Biochemist: The target is amicyanin-alpha from Methylorubrum extorquens: AGALEAVQEAPAGSTEVKIAKMKFQTPEVRIKAGSAVTWTNTEALPHNVHFKSGPGVEKDVEGPMLRSNQTYSVKFNAPGTYDYICTPHPFMKGKVVVE

The starting antibody Fv has heavy (HC) and light (LC) chains, each numbered sequentially: VH: QVQLVQSGAEVKKPGSSVKVSCKASGGTSSTRPIHWVRQAPGQGLEWMGIINLKYGDAYYNQRFKGRVTITADESTSTAYMELSSLRSEDTAVYYCARALLSGSLTDYIDVWGQGTLVTVSS VL: DIVMTQTPLSLSVTPGQPASISCRSSQSLLDFFGYSDLHWYLQKPGQSPQLLIYEESKRASGVPDRFSGSGSGTDFTLKISRVEAEDVGVYYCMQFLEVPVTFGQGTKLEIK

Here is the predicted structure of the unmutated complex.
């Protein structure tokens, strides 16, 4: 499997990051390799998770646009720091630190 | 080489509305957000809101919510700002401005339109 | 909302002398990638604002090297090593760490 891997359903025990008020509400998360993060858009404005750097991120890894209450789950298999933004709102920043 | 060209000055009566246009030219990507900022005579800069031309979603400064509508037409690379229920204190120069993203992923304004004077008087 | 406070609000400078303008934010402007989201603009008389410095210390294209920026998360300084007549105008700091975007009150620079 690659360094980061989109999965259809939130794995049990995944770390949740809510998107609200034009922010990633938990902008820095720290997880162990093999664990997952699940983003949930809780507002009407469209948002996504667009990885800009990290292991396995050669260019961009652009997640799907999330409507209200939609989710995006990613399993992180390789240790490192994964930086991301929201594509339409690039001032919105976050990171996943994988140990 | 990027230019933002705004519609011309307007004189309005209290209680009316005004719609200012802002067209990007010079090969500007339609995916860049456009800000709206106003400046009353002798005063500082006041941020009104932002729109992404590609997605059409707008976000407003709370102090203007309910009176400001920001829209976009991606096919013409044009953003619009409409301010309703005008009062004399809305007399200002209204600017549009384009955001640019640095290599460090820092978001900033790099180009401003020429400004549109809106005068509200009886 | 992040409050941006500039000092001084006005200064009068003899040509050839240095000038320094301070900007303080009500919270750190350091983003999660480690960069300051603080920018400086000059509005010359009768003109639109123009970018001078982005990301705390990076000069915009065409801006002379007599302009420099520095800072420490909440305290930022714009320096002009030798003021020239063309530097007259109002200087604004701006944060875009988050919305709403906010500006300092402005610092008017005049020539003595």

Structural biologist: Every structure and binding outcome we discuss is a computational prediction, not a measurement.

Biochemist: What verdict would you give HC I34→L with LC V99→L?

Structural biologist: Unfavourable; predicted binding goes down. HC 34 makes no lasting target contact either way. LC V99, in CDR-L3, rests against target M22 and F91, whereas leucine keeps only F91, and neighbouring LC E98 loses its packing against target K23. Leucine may fit poorly, though the mutations aren't separated.

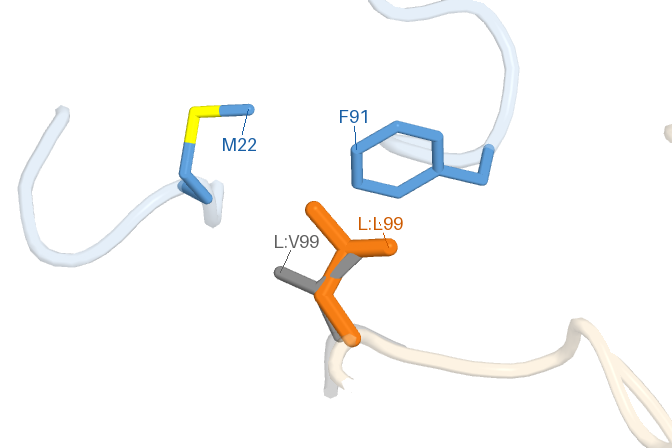
LC V99→L near target M22 and F91, with the old side chain gray, the new one orange and target residues blue. Each close-up shows one of several predicted models, with close polar atoms joined by dashes; the text goes by what most predictions agree on, which may be fewer bonds.

Biochemist: True or false: compared with the running best, HC S30→N with HC D107→S changes binding very little.

Structural biologist: False; modelled binding deteriorates. HC 30 has no stable contact before or after, and serine at HC 107, like aspartate, only grazes target P90 and F91. LC D37 even gains a salt bridge to target K93, so the contacts don't explain the drop.

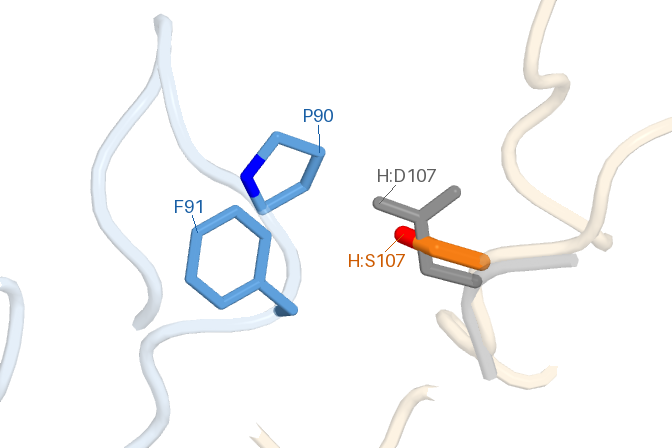
HC D107→S beside target P90 and F91.

Biochemist: Claim: the mutant with HC L105→Q and HC D107→L binds about as well as the running best.

Structural biologist: False; it is predicted to bind worse. In CDR-H3, glutamine preserves the contact with target K52 and the backbone hydrogen bond to target K93, while the new leucine reaches target P90. However, HC D57 loses its hydrogen bond to target H89, and LC E98 its packing against target K23, which may outweigh that gain.

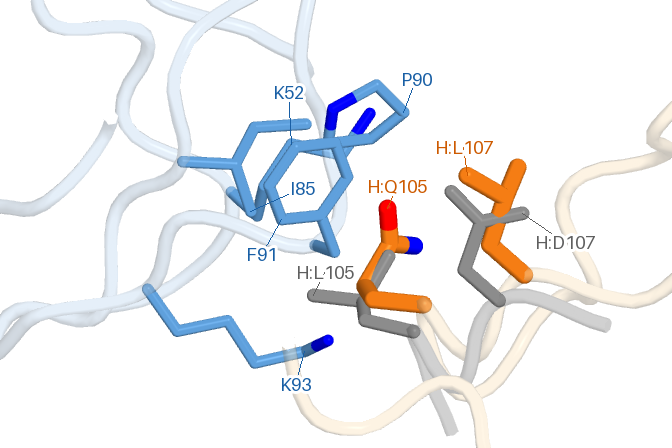
HC L105→Q and HC D107→L with target K52, I85, P90, F91 and K93.

Biochemist: What is your verdict on HC D107→V alone?

Structural biologist: Neutral; computed binding is flat. Valine settles against target P90 and F91, which aspartate only skims. A nonpolar side chain suits those rings, but brings no clear benefit here, so the starting design remains the running best.

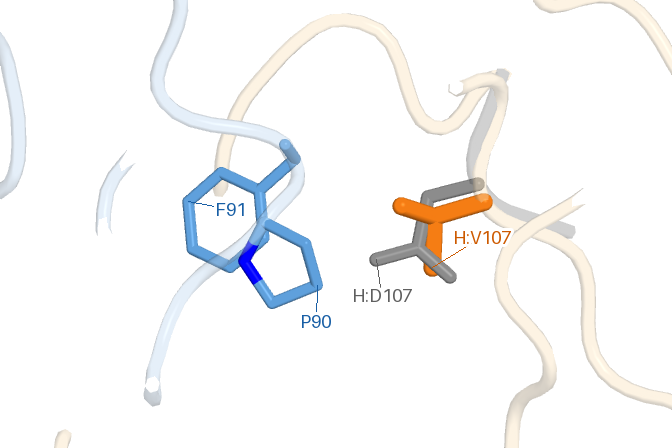
HC D107→V beside target P90 and F91.

Biochemist: True or false: LC F96→L changes binding very little.

Structural biologist: True, in the predictions. Either side chain at this CDR-L3 position meets target F91, suggesting that an aromatic ring isn't essential. The running best keeps phenylalanine.

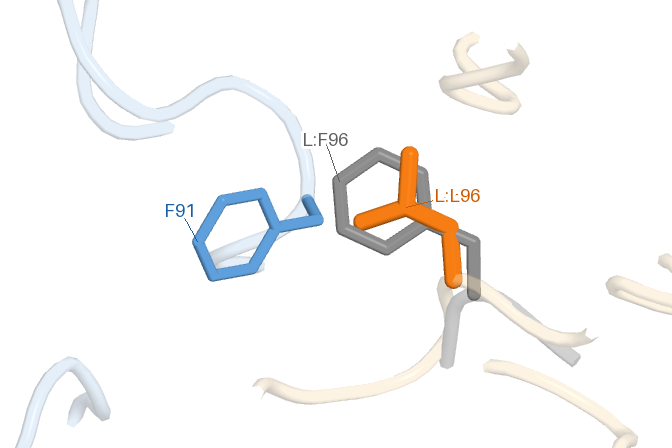
LC F96→L next to target F91.

Biochemist: Claim: the LC D37→Q mutant and the running best bind about equally.

Structural biologist: False; the mutant is predicted to bind better and becomes the running best. The CDR-L1 aspartate only brushes target K93, and glutamine has no persistent target contact. Removing a charge near the interface might lower the cost of shedding water, but the contacts themselves offer no explanation.

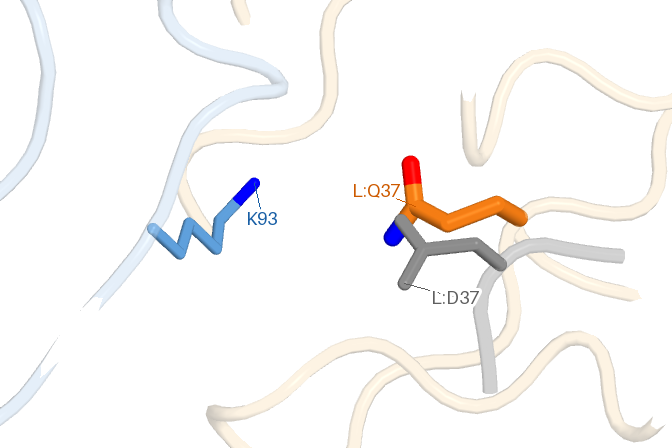
LC D37→Q near target K93.

Biochemist: How would you judge HC Y59→L with LC F32→N?

Structural biologist: Neutral; expected binding holds level, and neither is kept. HC 59, in CDR-H2, retains target M22 but loses L45. LC F32 lies across target P27, E28, G94 and K95, while asparagine instead hydrogen-bonds to the target K93 backbone and, through its own backbone, to target K95. Those polar bonds may offset the lost packing.

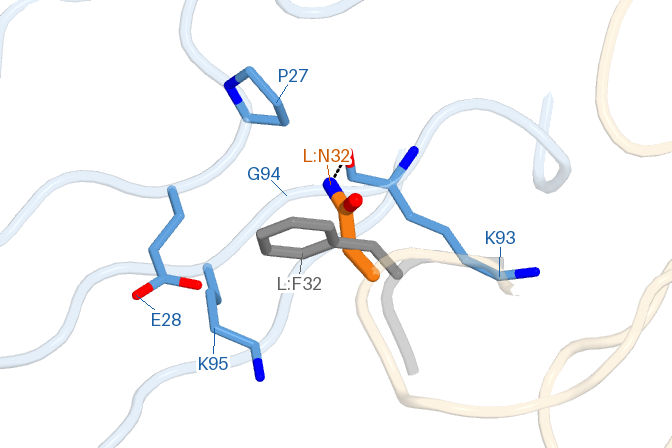
LC F32→N with target P27, E28, K93, G94 and K95.

Biochemist: True or false: HC L101→I with LC F32→Y makes little difference.

Structural biologist: True, as modelled, so the running best stands. Isoleucine meets target P90 as leucine does. Tyrosine keeps only target P27 from phenylalanine's packing, but adds a backbone hydrogen bond to target K95, perhaps an even trade.

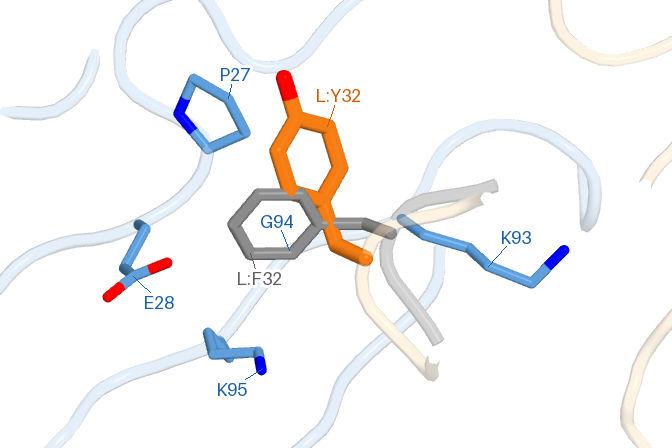
LC F32→Y with target P27, E28, K93, G94 and K95.

Biochemist: Claim: the mutant with HC T106→V and LC F32→V roughly matches the running best.

Structural biologist: False; predicted binding is better, and both mutations carry forward. LC V32 nestles against target P27, E28, K93 and G94 and makes a backbone hydrogen bond to target K95. Its compact side chain may allow broad packing together with that bond, a combination asparagine and tyrosine lack. HC 106 goes from no regular contact to grazing target K93, and HC Y55 gains target T87, so neither mutation can take sole credit.

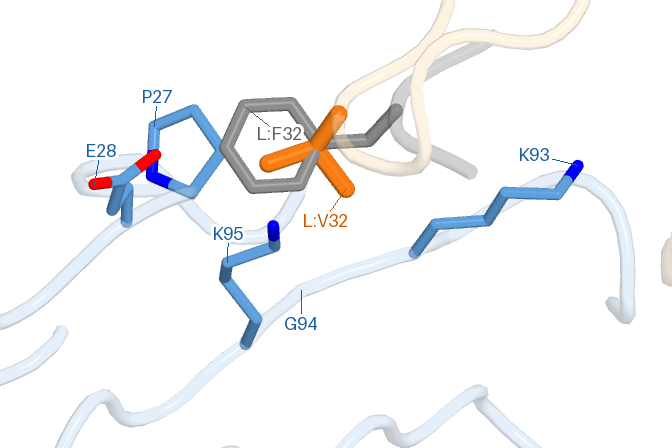
LC F32→V with target P27, E28, K93, G94 and K95.

Biochemist: What verdict would you give HC P33→L with HC D107→V?

Structural biologist: Mildly favourable; computed binding rises slightly, and both join the running best. In CDR-H1, proline contacts target P90, while leucine reaches F91 too. HC V107 covers the same rings, which aspartate hardly reaches, and HC T31 also meets target P90, although LC V32 loses its backbone hydrogen bond. Since the valine alone is neutral in the starting design, the gain may come from leucine or from their joint cover of this hydrophobic patch.

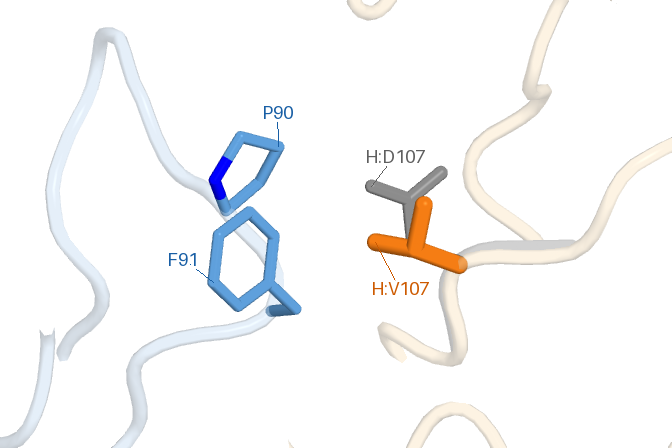
HC D107→V beside target P90 and F91.

Biochemist: True or false: HC L101→I on its own changes binding very little.

Structural biologist: True, by prediction. Both isomers make only glancing contact with target P90 in this design, so moving the branch probably matters little. Leucine stays.

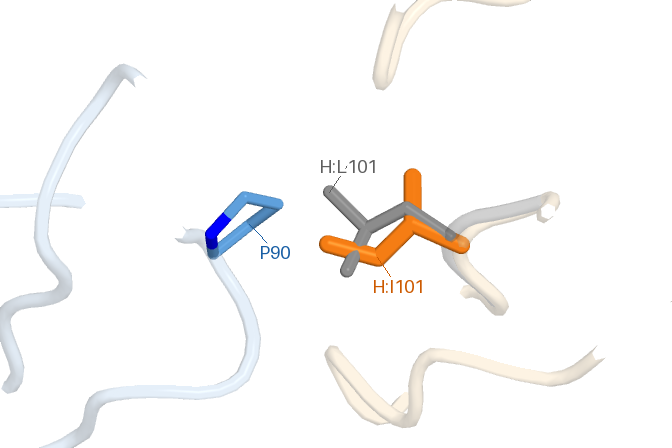
HC L101→I near target P90.

Biochemist: Claim: the mutant with HC Y55→I and HC V106→Y binds much like the running best.

Structural biologist: True, about equally in the models, and neither is adopted. HC Y55 spans target M65, T87 and P88, while isoleucine holds only P88. Tyrosine at HC 106 gives up valine's faint contact with target K93. A new hydrogen bond from HC R32 to the target T87 backbone may help compensate.

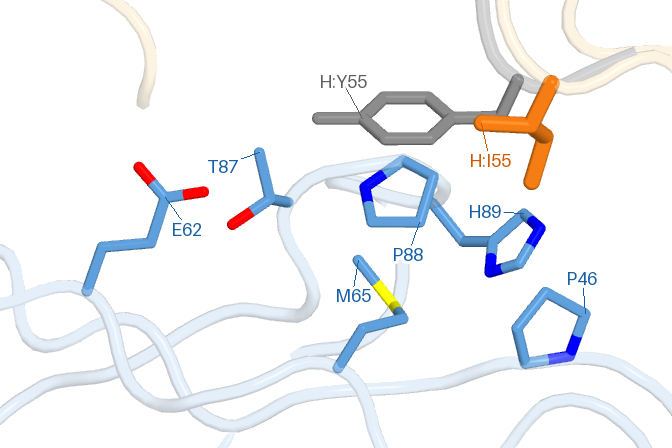
HC Y55→I among target P46, E62, M65, T87, P88 and H89.

Biochemist: What is your verdict on LC V99→D?

Structural biologist: Unfavourable; predicted binding falls. Aspartate gives up valine's packing against target M22 and F91 and merely brushes target K21. A carboxylate probably suits that greasy surface poorly. The leucine mutant also loses target M22, so shape may matter here alongside hydrophobicity.

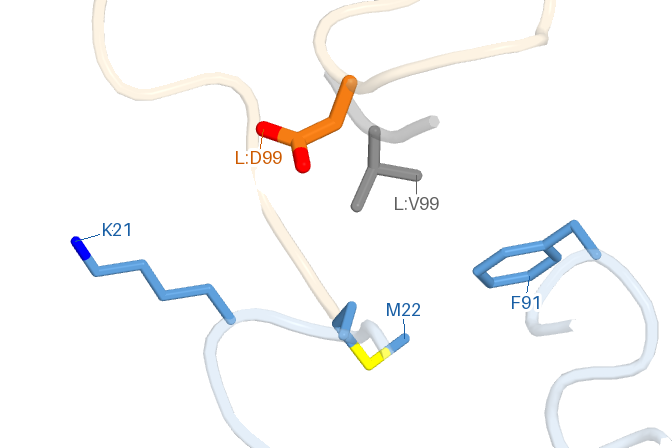
LC V99→D with target K21, M22 and F91.

Biochemist: True or false: LC L30→V leaves binding much as it is.

Structural biologist: True, as computed. Neither side chain at this CDR-L1 position engages the target consistently, which probably explains the tolerance. The running best is unchanged.

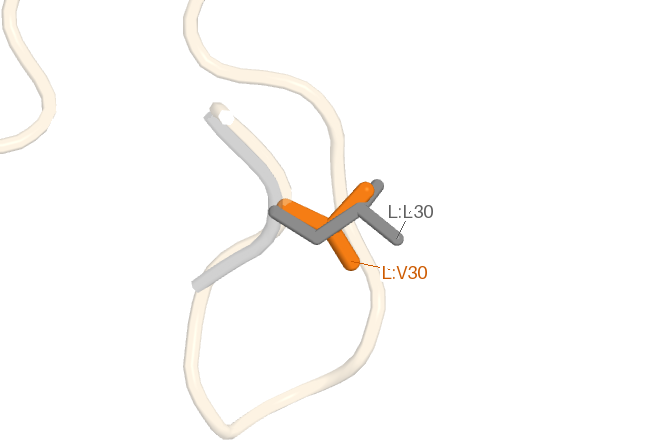
LC L30→V, with no target residue close enough to be drawn.

Biochemist: Claim: the mutant with HC A58→F and HC V107→M binds about as well as the running best.

Structural biologist: True; expected binding is similar, so neither is retained. Phenylalanine, like alanine, scarcely reaches target L45. Methionine preserves valine's contacts with target P90 and F91, but HC T31 loses the former and HC L33 the latter. The extra bulk seems to add nothing overall.

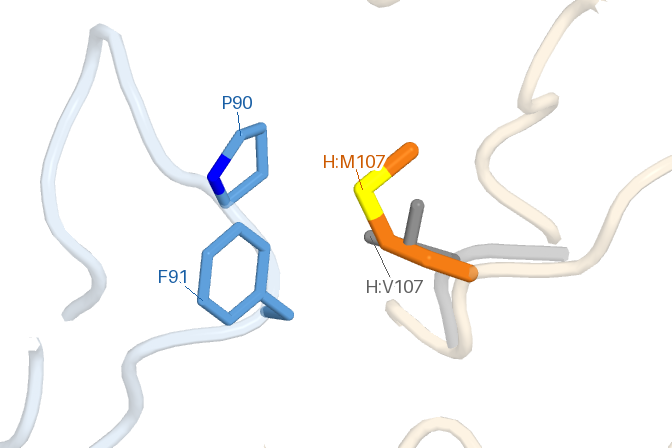
HC V107→M beside target P90 and F91.

Biochemist: How would you judge HC L101→Y with LC E98→Y?

Structural biologist: Unfavourable; modelled binding goes down. Tyrosine at HC 101 sits more fully against target P90, but HC T31 loses that contact, HC N52 its packing against target P88, and HC Y55 its contact with target M65. LC Y98 still lies against target K23 but cannot form glutamate's salt bridge. That lost charge pair is a plausible cause, though either mutation could contribute.

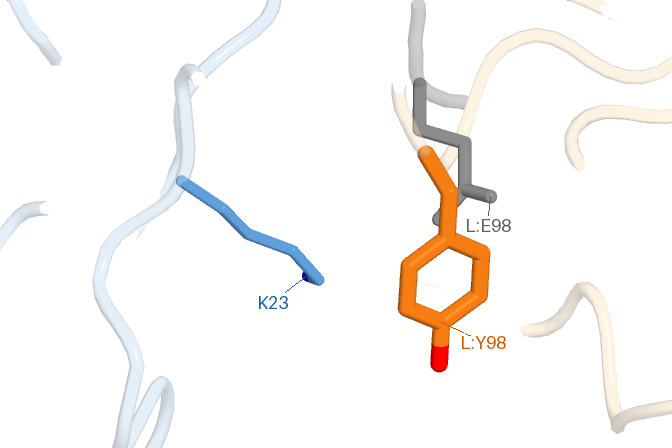
LC E98→Y next to target K23.

Biochemist: Which design comes out best overall?

Structural biologist: The one carrying HC P33→L, HC T106→V, HC D107→V, LC F32→V and LC D37→Q. It is predicted to bind far better than the start, with a confidently modelled interface.

Its sequence is: VH: QVQLVQSGAEVKKPGSSVKVSCKASGGTSSTRLIHWVRQAPGQGLEWMGIINLKYGDAYYNQRFKGRVTITADESTSTAYMELSSLRSEDTAVYYCARALLSGSLVVYIDVWGQGTLVTVSS VL: DIVMTQTPLSLSVTPGQPASISCRSSQSLLDVFGYSQLHWYLQKPGQSPQLLIYEESKRASGVPDRFSGSGSGTDFTLKISRVEAEDVGVYYCMQFLEVPVTFGQGTKLEIK

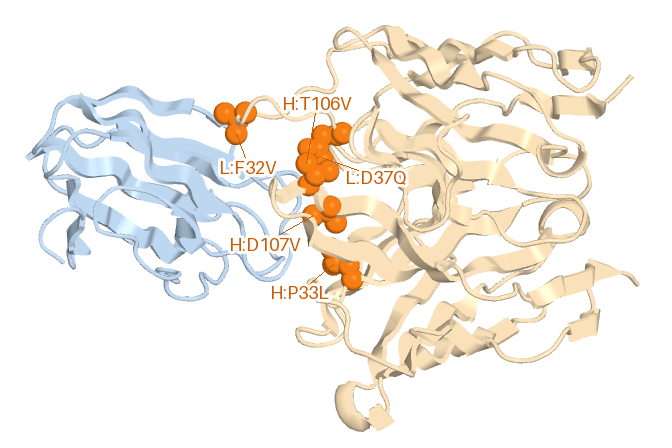
The whole final complex, with the target pale blue, the binder pale orange and side chains that differ from the start as orange spheres.

Biochemist: So what does this target want from a binder?

Structural biologist: The predictions favour nonpolar cover for target P90 and F91, supplied by HC L33, HC V107 and LC F96, with compact LC V99 bridging target M22 and F91. Acidic side chains pair with the nearby lysines: LC E98 with target K23, and LC D31 with target K93. Yet neutral glutamine is preferred to aspartate at LC 37. Valine at LC 32, lying along target K93 to K95, is favoured in combination with valine at HC 106.

The best model also keeps hydrogen bonds from HC N52 to the target P88 backbone, HC D57 to target H89, and the HC L105 backbone to target K93, plus aromatic packing from HC Y55, HC Y59 and LC F33, although no mutant isolates their value.

The predictions argue against aspartate at LC 99 and, less certainly, against enlarging that residue or giving up the LC E98 salt bridge. They show no reward for simply adding bulk at HC 58, 106 or 107.